# Designing a nanobody against an AbiEii/AbiGii family toxin

The target is a nucleotidyl transferase AbiEii/AbiGii toxin family protein from Sphingomonadales.

Target sequence: MIAMAFLDTYRQQVALLIRVLPFVAEERVFALKGGTAINLFVRDLPRLSVDIDLTYLPVEDRAASLAAIDAAMLRIAKRIEKGIRGARVHASRSAGENIVTKLIVRADEVQIKIEV

Starting nanobody, numbered sequentially rather than by an antibody scheme: QVQLVESGGGLVRTGGSLRLSCAASGSTLKDSLTKWYRQAPGLQREWIATIIGGIFINYASSVEGRFTGSRENEETVYLYLNNLEPEDTAVYYCEVFDVDNLRDYWGQGTQVTVSS

Backbone model:
């Protein structure tokens, strides 16, 4: 029973991740970290995380990087809500810099996270 | 009903190259997660690459830099195998997770043999 419910939820989360990824990919300033590949794509791992972990690619000063990250995350959030029926996105801000560093995407009774 | 067929395997010498394909019929790979695995005799199946929606490609460390994946149309995913070595000898499989059906599909595999 528990194993079957866990598998169904995992499949729904993977489906949500796949639908979300094109919107994330439009922001060329980000790349996926290897953690997403390990948690999502290797079947033997005990942890079942479908989080999208991003790395900011441009090399620039800290203030410019933080502003660009904030703007890109907000654009991603808006695109997801517009492009995926029934999706809601919650943006979480970092304590120190007050910029958006995490998005929680909820749809169809599952959620995934997008983090920088 | 989704059907997957791998092809492009064969016998090559060390240092050679092959292009594997995973072709879908009855569905599209546009909004899918495609994984490549390989299995050598007597060993466990090894994950080697993942393609998500044709945009994100991640590789196992054992093949990174030598193998390249691409999706050149909505029905076919390719895996380019370069600088092949005898330890790359295996049957290569593709697995597709279809977001519409929430189901996994496997192909029958294609043999790659790398000779000294």

Every structure and binding effect described here is computed, not measured.

## The CDR2 loop

The first round puts tryptophan in place of the binder's Phe56, which rests against target Leu21, Ala25 and Leu32. The predicted outcome is no real change in binding, so the starting design remains the running best. Tryptophan meets the same residues, suggesting that its larger ring finds little extra to grip in this pose.

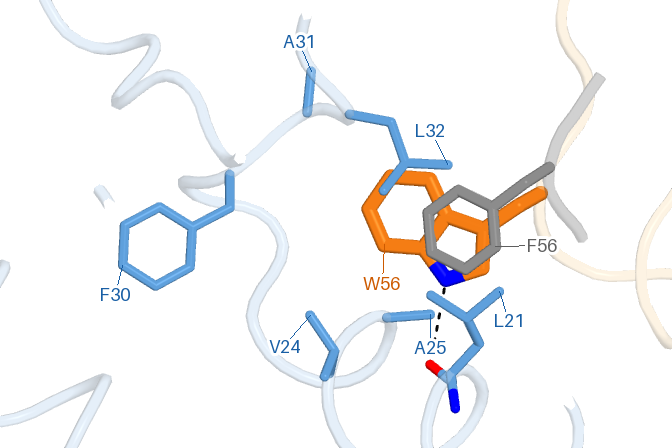
Tryptophan (orange) in place of Phe56 (gray), with target residues including Leu21, Ala25 and Leu32 in blue. Here and below, any dashes link polar atoms that lie close in one sampled model; only those that persist from model to model count as bonds in the text.

Next comes proline in place of Gly53, which has no consistent contact with the target. This variant is predicted to bind on par with the running best, and it is not kept. Proline finds no partner either, while target Leu21 trades binder Ile52 and Phe56 for Ile55, perhaps as the stiffer loop resettles.

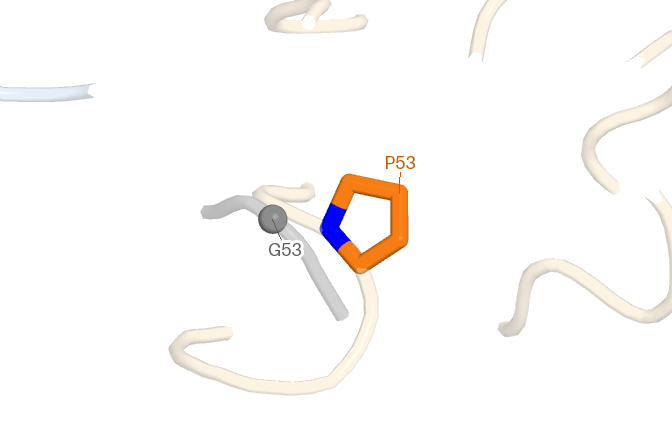
Proline in place of Gly53, with no target residue near enough to draw.

## Across the binding loops

Round three combines tyrosine in place of Ser32, phenylalanine in place of Leu102 and lysine in place of Arg103. The original residues respectively graze target Ile18, lean on Gln12 and brush Arg11. Due to these mutations, the modelled interaction is undermined. No reliable bound arrangement emerges, so contacts cannot explain the loss.

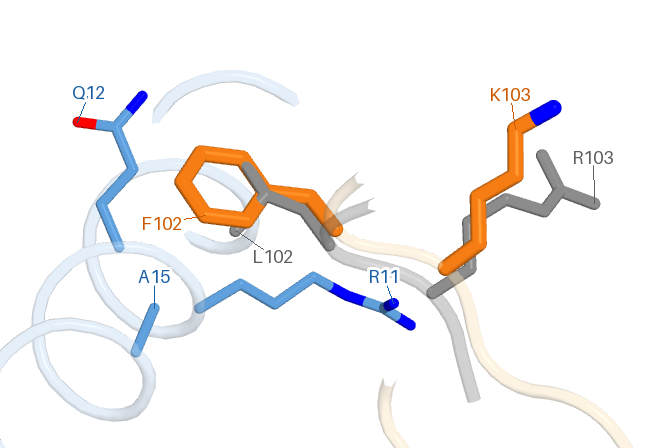
Phenylalanine in place of Leu102 and lysine in place of Arg103, near target Arg11, Gln12 and Ala15.

Round four tries leucine in place of both Thr50 and Ile52, with tryptophan in place of Phe56. Thr50 touches target Phe41, Ile52 touches Ile18, Leu21 and Phe41, and Phe56 covers Leu21, Ala25 and Leu32. The computed outcome is a loss of binding. Leu52 exchanges target Ile18 for Leu17, Trp56 lacks the Ala25 contact, and binder Leu33 also leaves Ile18. Uncovering that hydrophobic side chain may be costly.

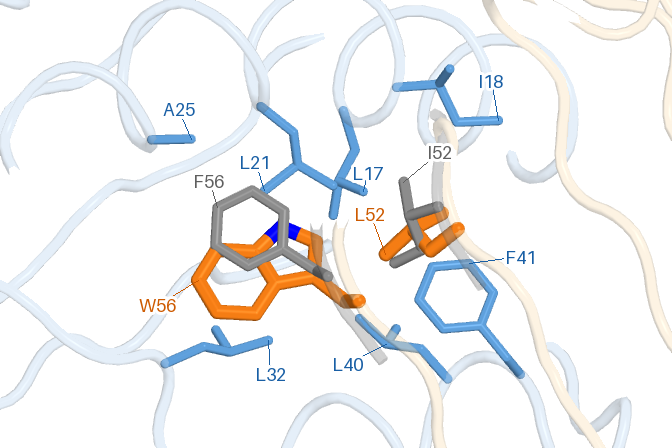
Leucine in place of Ile52 and tryptophan in place of Phe56, near target Leu17, Ile18, Leu21, Leu32 and Phe41.

Now the binder receives serine in place of Ile55, tyrosine in place of Phe97 and threonine in place of Leu102. On the target, Ile55 covers Pro22 and Ala25, Phe97 lies against Arg11, Val14, Ala15 and Ile18, and Leu102 meets Gln12. The variant is expected to bind far more weakly than the running best. Its placement is uncertain, but every mutation adds polarity, which plausibly spoils hydrophobic packing.

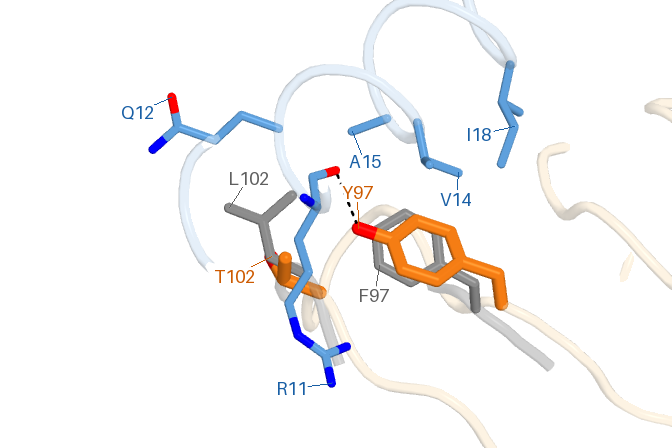
Tyrosine in place of Phe97 and threonine in place of Leu102, beside target Arg11, Gln12, Val14, Ala15 and Ile18.

Round six puts histidine in place of Asn58, a neighbor of target Phe41. The predicted interaction is undisturbed, and the mutation is dropped. Histidine keeps Phe41 and adds target Ala37, but the extra contact apparently buys little.

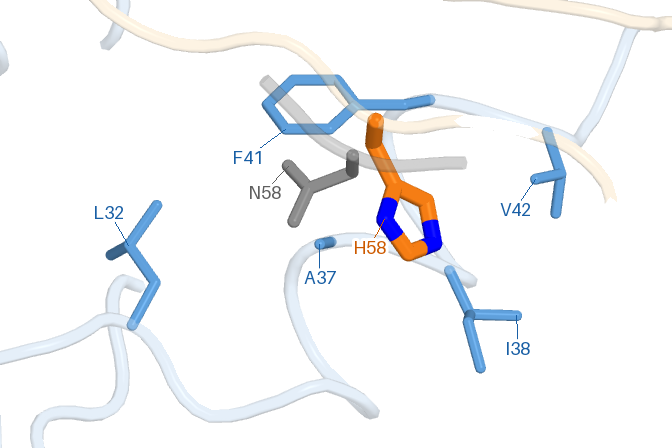
Histidine in place of Asn58, near target Ala37, Ile38, Phe41 and Val42.

The next round has isoleucine in place of both Leu33 and Leu102, plus glutamate in place of Asp104. The leucines touch target Ile18 and Gln12 respectively, and Asp104 forms salt bridges with target Arg11 and Arg43. The predicted outcome is a loss of binding. These swaps preserve chemistry while changing branching or reach, so shape may matter, though there is no dependable pose to show how.

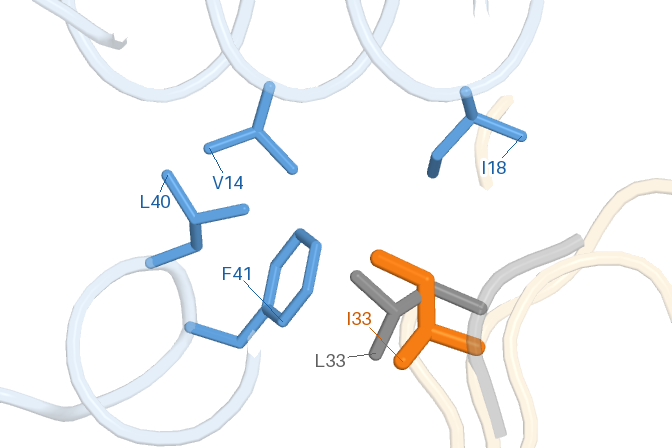
Isoleucine in place of Leu33, with target Val14, Ile18, Leu40 and Phe41.

## Around target Ala15 and Phe41

Still on the starting design, round eight puts alanine in place of Val99, which sits against target Ala15 and Ile18. The variant is predicted to bind more strongly, and it becomes the running best. Alanine keeps both contacts, while binder Phe56 lifts away from target Leu21 and Leu32. A smaller side chain may let CDR3 sit more comfortably on the helix, but the contacts alone do not explain the gain.

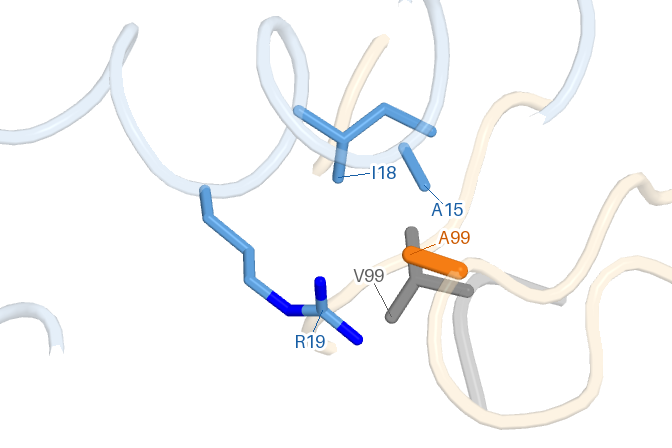
Alanine in place of Val99, beside target Ala15, Ile18 and Arg19.

Round nine adds leucine in place of Thr50, tryptophan in place of Phe56 and leucine in place of Asp98. Thr50 touches target Phe41, while the other two have no stable partner in the running best. Due to these mutations, the predicted interaction is reinforced, and all three join Ala99 in the new running best.

The binder shifts its pose. Leu50 covers target Ala37 and Phe41, and Trp56 spreads across target Leu21, Leu32, Lys33, Thr36 and Ala37. Binder Leu33 moves from Ile18 to Phe41, binder Ile52 also reaches Phe41, and Lys35 takes over a hydrogen bond to its backbone as Trp47 lets go. The larger side chains probably bury more surface, although no mutation can be credited alone. Leu50 and Trp56 also appeared in round four, so their value seems to depend on context.

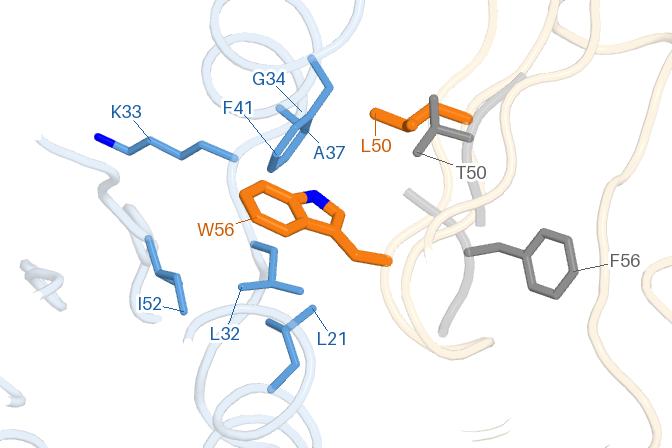
Tryptophan in place of Phe56 and leucine in place of Thr50, among target Leu21, Leu32, Lys33, Ala37 and Phe41.

## Salt bridges and the Leu21 patch

Round ten brings threonine in place of Asn58, tryptophan in place of Asp100 and lysine in place of Asp104. Asn58 skims target Gly34, Ala37 and Ile38, while the aspartates pair with target Arg19 and Arg11 respectively. The computed outcome is a loss of binding. Thr58 settles on Ile38 and Lys104 pairs with target Asp44, but Trp100 finds no lasting partner and Trp56 loses target Lys33 and Ala37. The new salt bridge seemingly cannot repay these losses.

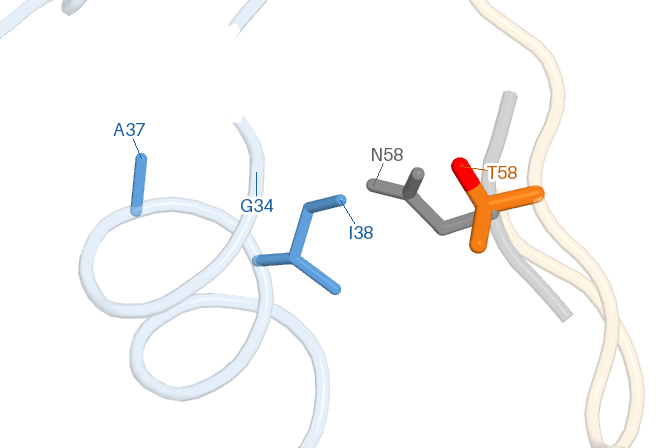
Threonine in place of Asn58, near target Gly34, Ala37 and Ile38.

Next are glycine in place of Ser32, leucine in place of Ile52 and arginine in place of Tyr59. Ser32 grazes target Ile18, Ile52 spans Leu21 and Phe41, and Tyr59 has no regular contact. This variant is expected to bind far more weakly than the running best. Leu52 trades target Phe41 for Ile18, and Trp56 loses Lys33 and Ala37. Gly32 and Arg59 gain no partners, so altered packing, a looser loop or added charge could each contribute.

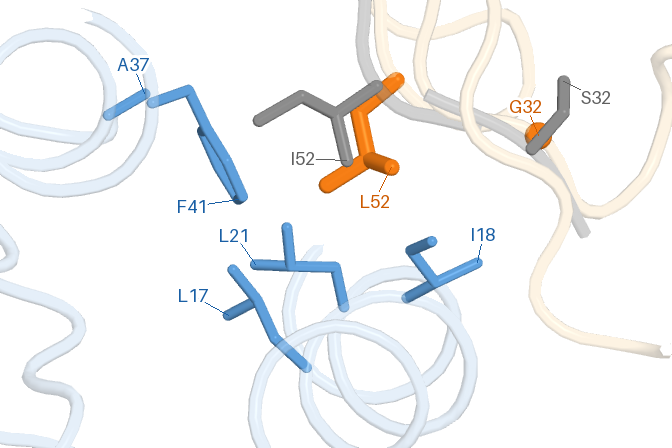
Leucine in place of Ile52 and glycine in place of Ser32, near target Ile18, Leu21 and Phe41.

Round twelve again has leucine in place of Ile52, now with phenylalanine in place of Tyr59 and glutamate in place of Leu102, which lies against target Arg11 and Gln12. Due to this combination, the modelled interaction is undermined. Leu52 touches target Leu17, Ile18 and Leu21 but not Phe41, and Glu102 keeps only Gln12, although binder Glu95 gains a salt bridge to Arg43. Every Leu52 variant has fared worse, hinting that isoleucine's branching fits better.

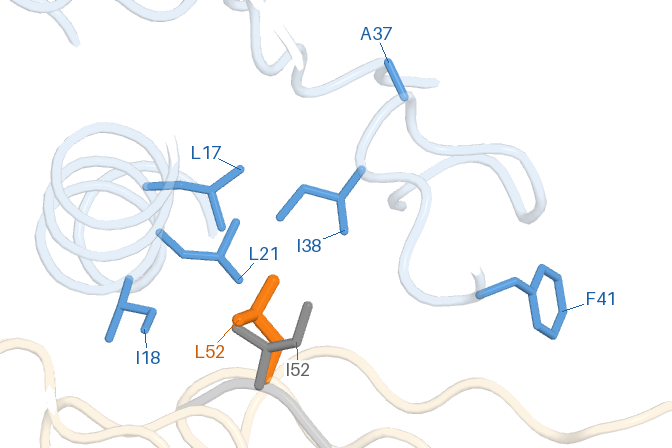
Leucine in place of Ile52, with target Leu17, Ile18, Leu21 and Phe41.

## CDR1 and CDR2 together

Round thirteen puts leucine in place of Ser32, and phenylalanine in place of both Leu33 and Trp56. Ser32 brushes target Ile18, Leu33 touches Phe41, and Trp56 spans the patch around Leu21 and Ala37. The predicted outcome is a large loss of binding. No trustworthy pose results, leaving crowding in CDR1 and the smaller ring at position 56 as guesses.

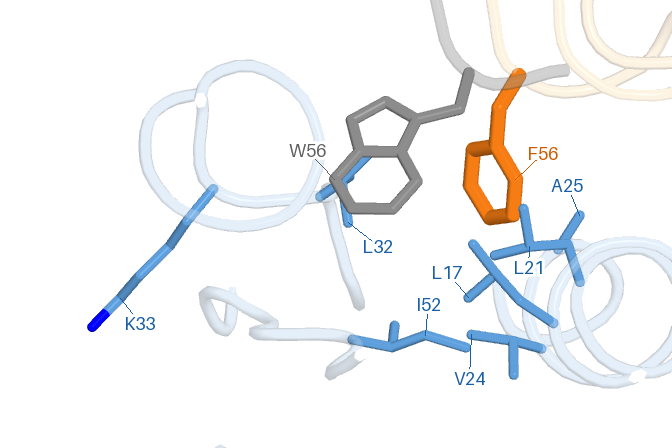
Phenylalanine in place of Trp56, near target Leu21, Ala25, Leu32 and Lys33.

The following round uses isoleucine in place of Leu33 and methionine in place of both Lys35 and Ile55. Leu33 leans on target Phe41, Lys35 hydrogen bonds to its backbone, and Ile55 covers Leu21, Pro22 and Ala25. The variant is predicted to bind more weakly than the running best. Ile33 moves to target Ile18 and Leu40, Met35 meets Leu40, and Met55 retains only Pro22. Methionine's side chain cannot donate the hydrogen bond, and binder Leu50 and Ile52 also leave Phe41, so losing that grip is a likely cause.

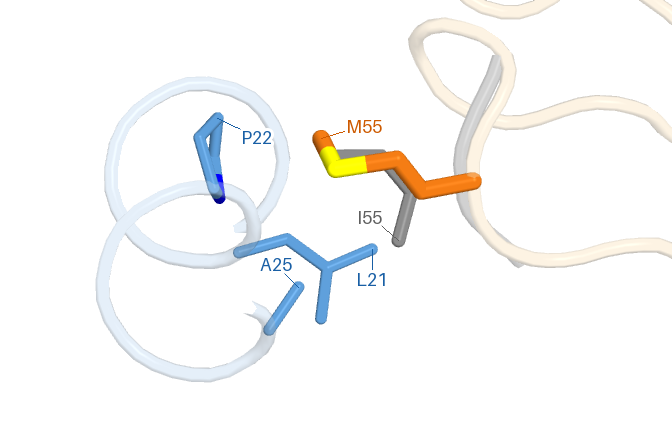
Methionine in place of Ile55, beside target Leu21, Pro22 and Ala25.

Round fifteen tries proline in place of Ser32, glycine in place of Trp56 and glutamate in place of Leu102. On the target, these residues respectively graze Ile18, cover the Leu21 patch, and touch Arg11 and Gln12. Due to these mutations, the predicted interaction is severely undermined. Pro32 and Gly56 hold nothing, Glu102 trades target Arg11 for Ala15, and Lys35 loses its hydrogen bond. Removing the broad tryptophan ring probably accounts for part of the drop.

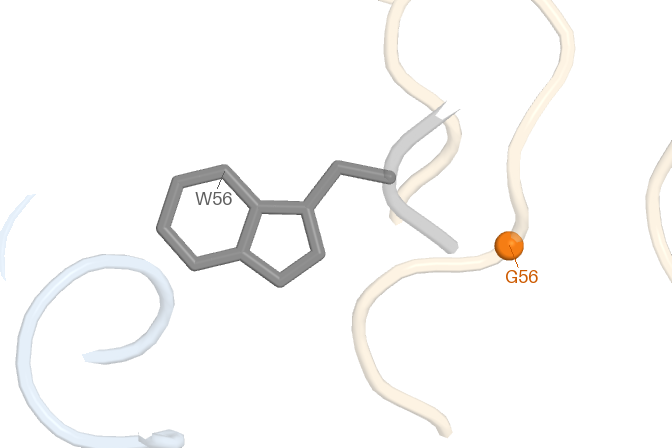
Glycine in place of Trp56, with the old binder laid onto the new pose and no target residue near enough to draw.

## Along the target helix from Arg11

Round sixteen combines methionine in place of Leu50, tryptophan in place of Phe97 and glutamate in place of Leu102. Leu50 touches target Ala37 and Phe41, while Phe97 and Leu102 lie along the Arg11 helix. The computed outcome is a large loss of binding. Met50 keeps only Phe41 and Glu102 only Arg11. Trp97 preserves its predecessor's contacts, but Ile55 leaves target Leu21 and Trp56 slides toward Ala25 and Ala31, perhaps because extra bulk changes how the binder sits.

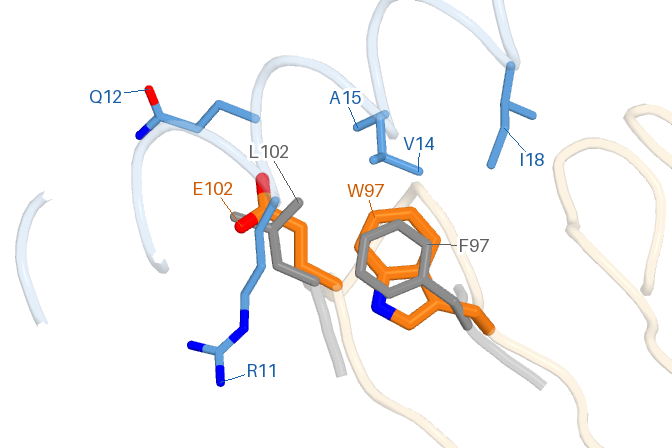
Tryptophan in place of Phe97 and glutamate in place of Leu102, along target Arg11, Gln12, Val14, Ala15 and Ile18.

Then comes glutamine in place of Phe97, whose ring rests on target Arg11, Val14, Ala15 and Ile18. This variant is expected to bind far more weakly than the running best. Glutamine holds only Val14, and Ile55 and Trp56 shed contacts too, despite new packing by binder Leu33 and Lys35. This lone mutation singles out position 97, where a flexible polar chain apparently cannot replace a flat hydrophobic ring.

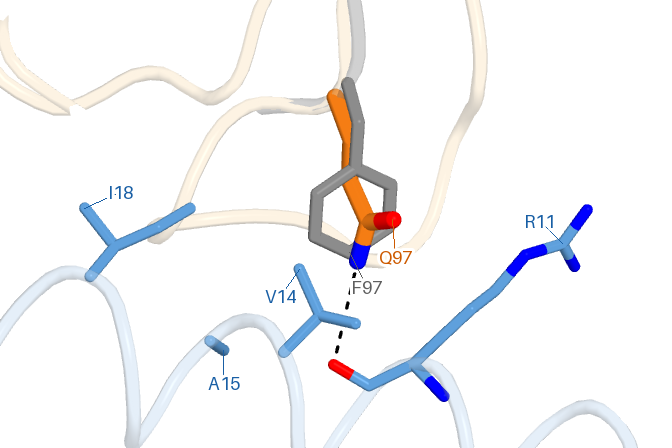
Glutamine in place of Phe97, with target Arg11, Val14, Ala15 and Ile18.

Round eighteen has tyrosine in place of Leu33, leucine in place of Ile55 and lysine in place of Leu102. Leu33 meets target Phe41, Ile55 covers Leu21, Pro22 and Ala25, and Leu102 touches Arg11 and Gln12. Due to these mutations, the modelled interaction is undermined. Tyr33 adds target Val14 and Ile18, but Leu55 keeps only Pro22, Lys102 trades Arg11 for Ala15, and Trp56 loses Lys33 and Ala37. Poorer CDR2 packing and repulsion from Arg11 may outweigh the additions.

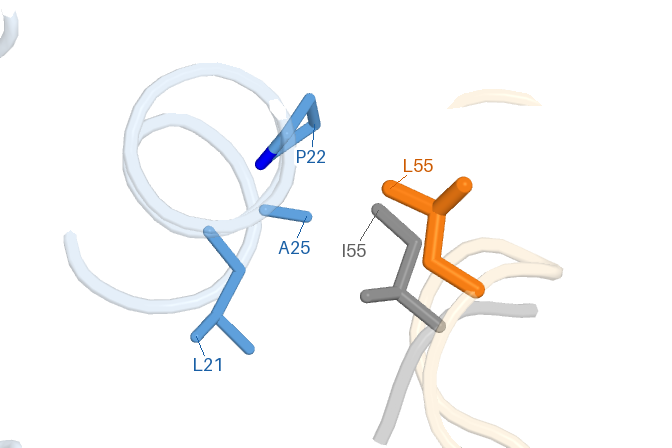
Leucine in place of Ile55, beside target Leu21, Pro22 and Ala25.

Round nineteen puts threonine in place of Asp31, which forms a salt bridge with target Arg19. The predicted outcome is no real change in binding, and the running best stays. Thr31 merely brushes target Ile18. The lost bridge may be dispensable because binder Asp100 also pairs with Arg19 in the running best.

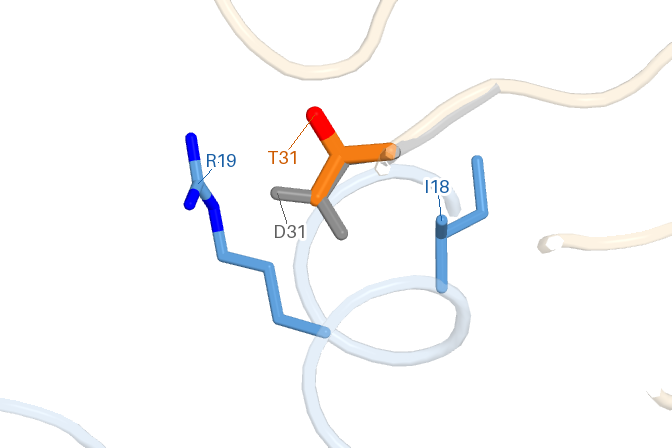
Threonine in place of Asp31, near target Ile18 and Arg19.

## The whole interface

The overall best design comes from round nine and carries Leu50, Trp56, Leu98 and Ala99. It is predicted to bind far better than the start, with moderate confidence in the modelled interface.

Final sequence: QVQLVESGGGLVRTGGSLRLSCAASGSTLKDSLTKWYRQAPGLQREWIALIIGGIWINYASSVEGRFTGSRENEETVYLYLNNLEPEDTAVYYCEVFLADNLRDYWGQGTQVTVSS

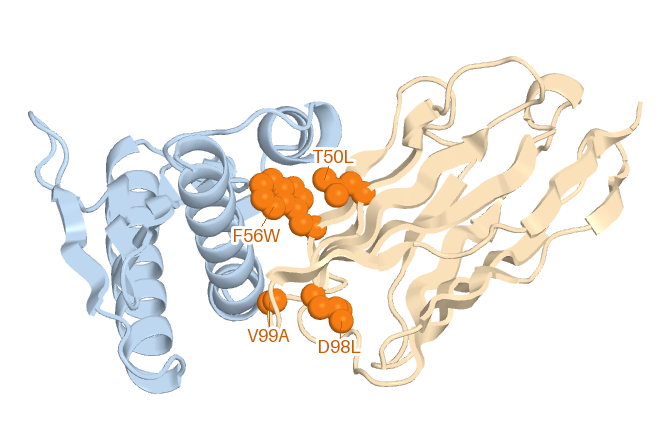
The final complex, with the target pale blue, the binder pale orange and side chains that differ from the start as orange spheres.

The predictions favor closely fitted hydrophobic side chains in two regions. Against the target helix from Arg11 to Ile18, they favor phenylalanine at binder position 97, a small alanine at 99 and probably leucine at 102. Around target Leu21, Ala37 and Phe41, they favor binder Leu33, Leu50, Ile52, Ile55 and Trp56 as a group, with framework Trp47 nearby on target Ile38 and Val42. Positions 97 and 99 have support from single mutations, while the other preferences are inferred from combinations.

Among polar contacts, the favored design keeps Lys35 on the backbone of target Phe41, and Asp100 and Asp104 opposite target Arg19 and Arg11. Positions 31, 53 and 58 each tolerate a substitution. The predictions argue against a polar replacement for Phe97 and, less directly, against enlarging it, shrinking Trp56, putting a charge at 102, or treating leucine and isoleucine as interchangeable.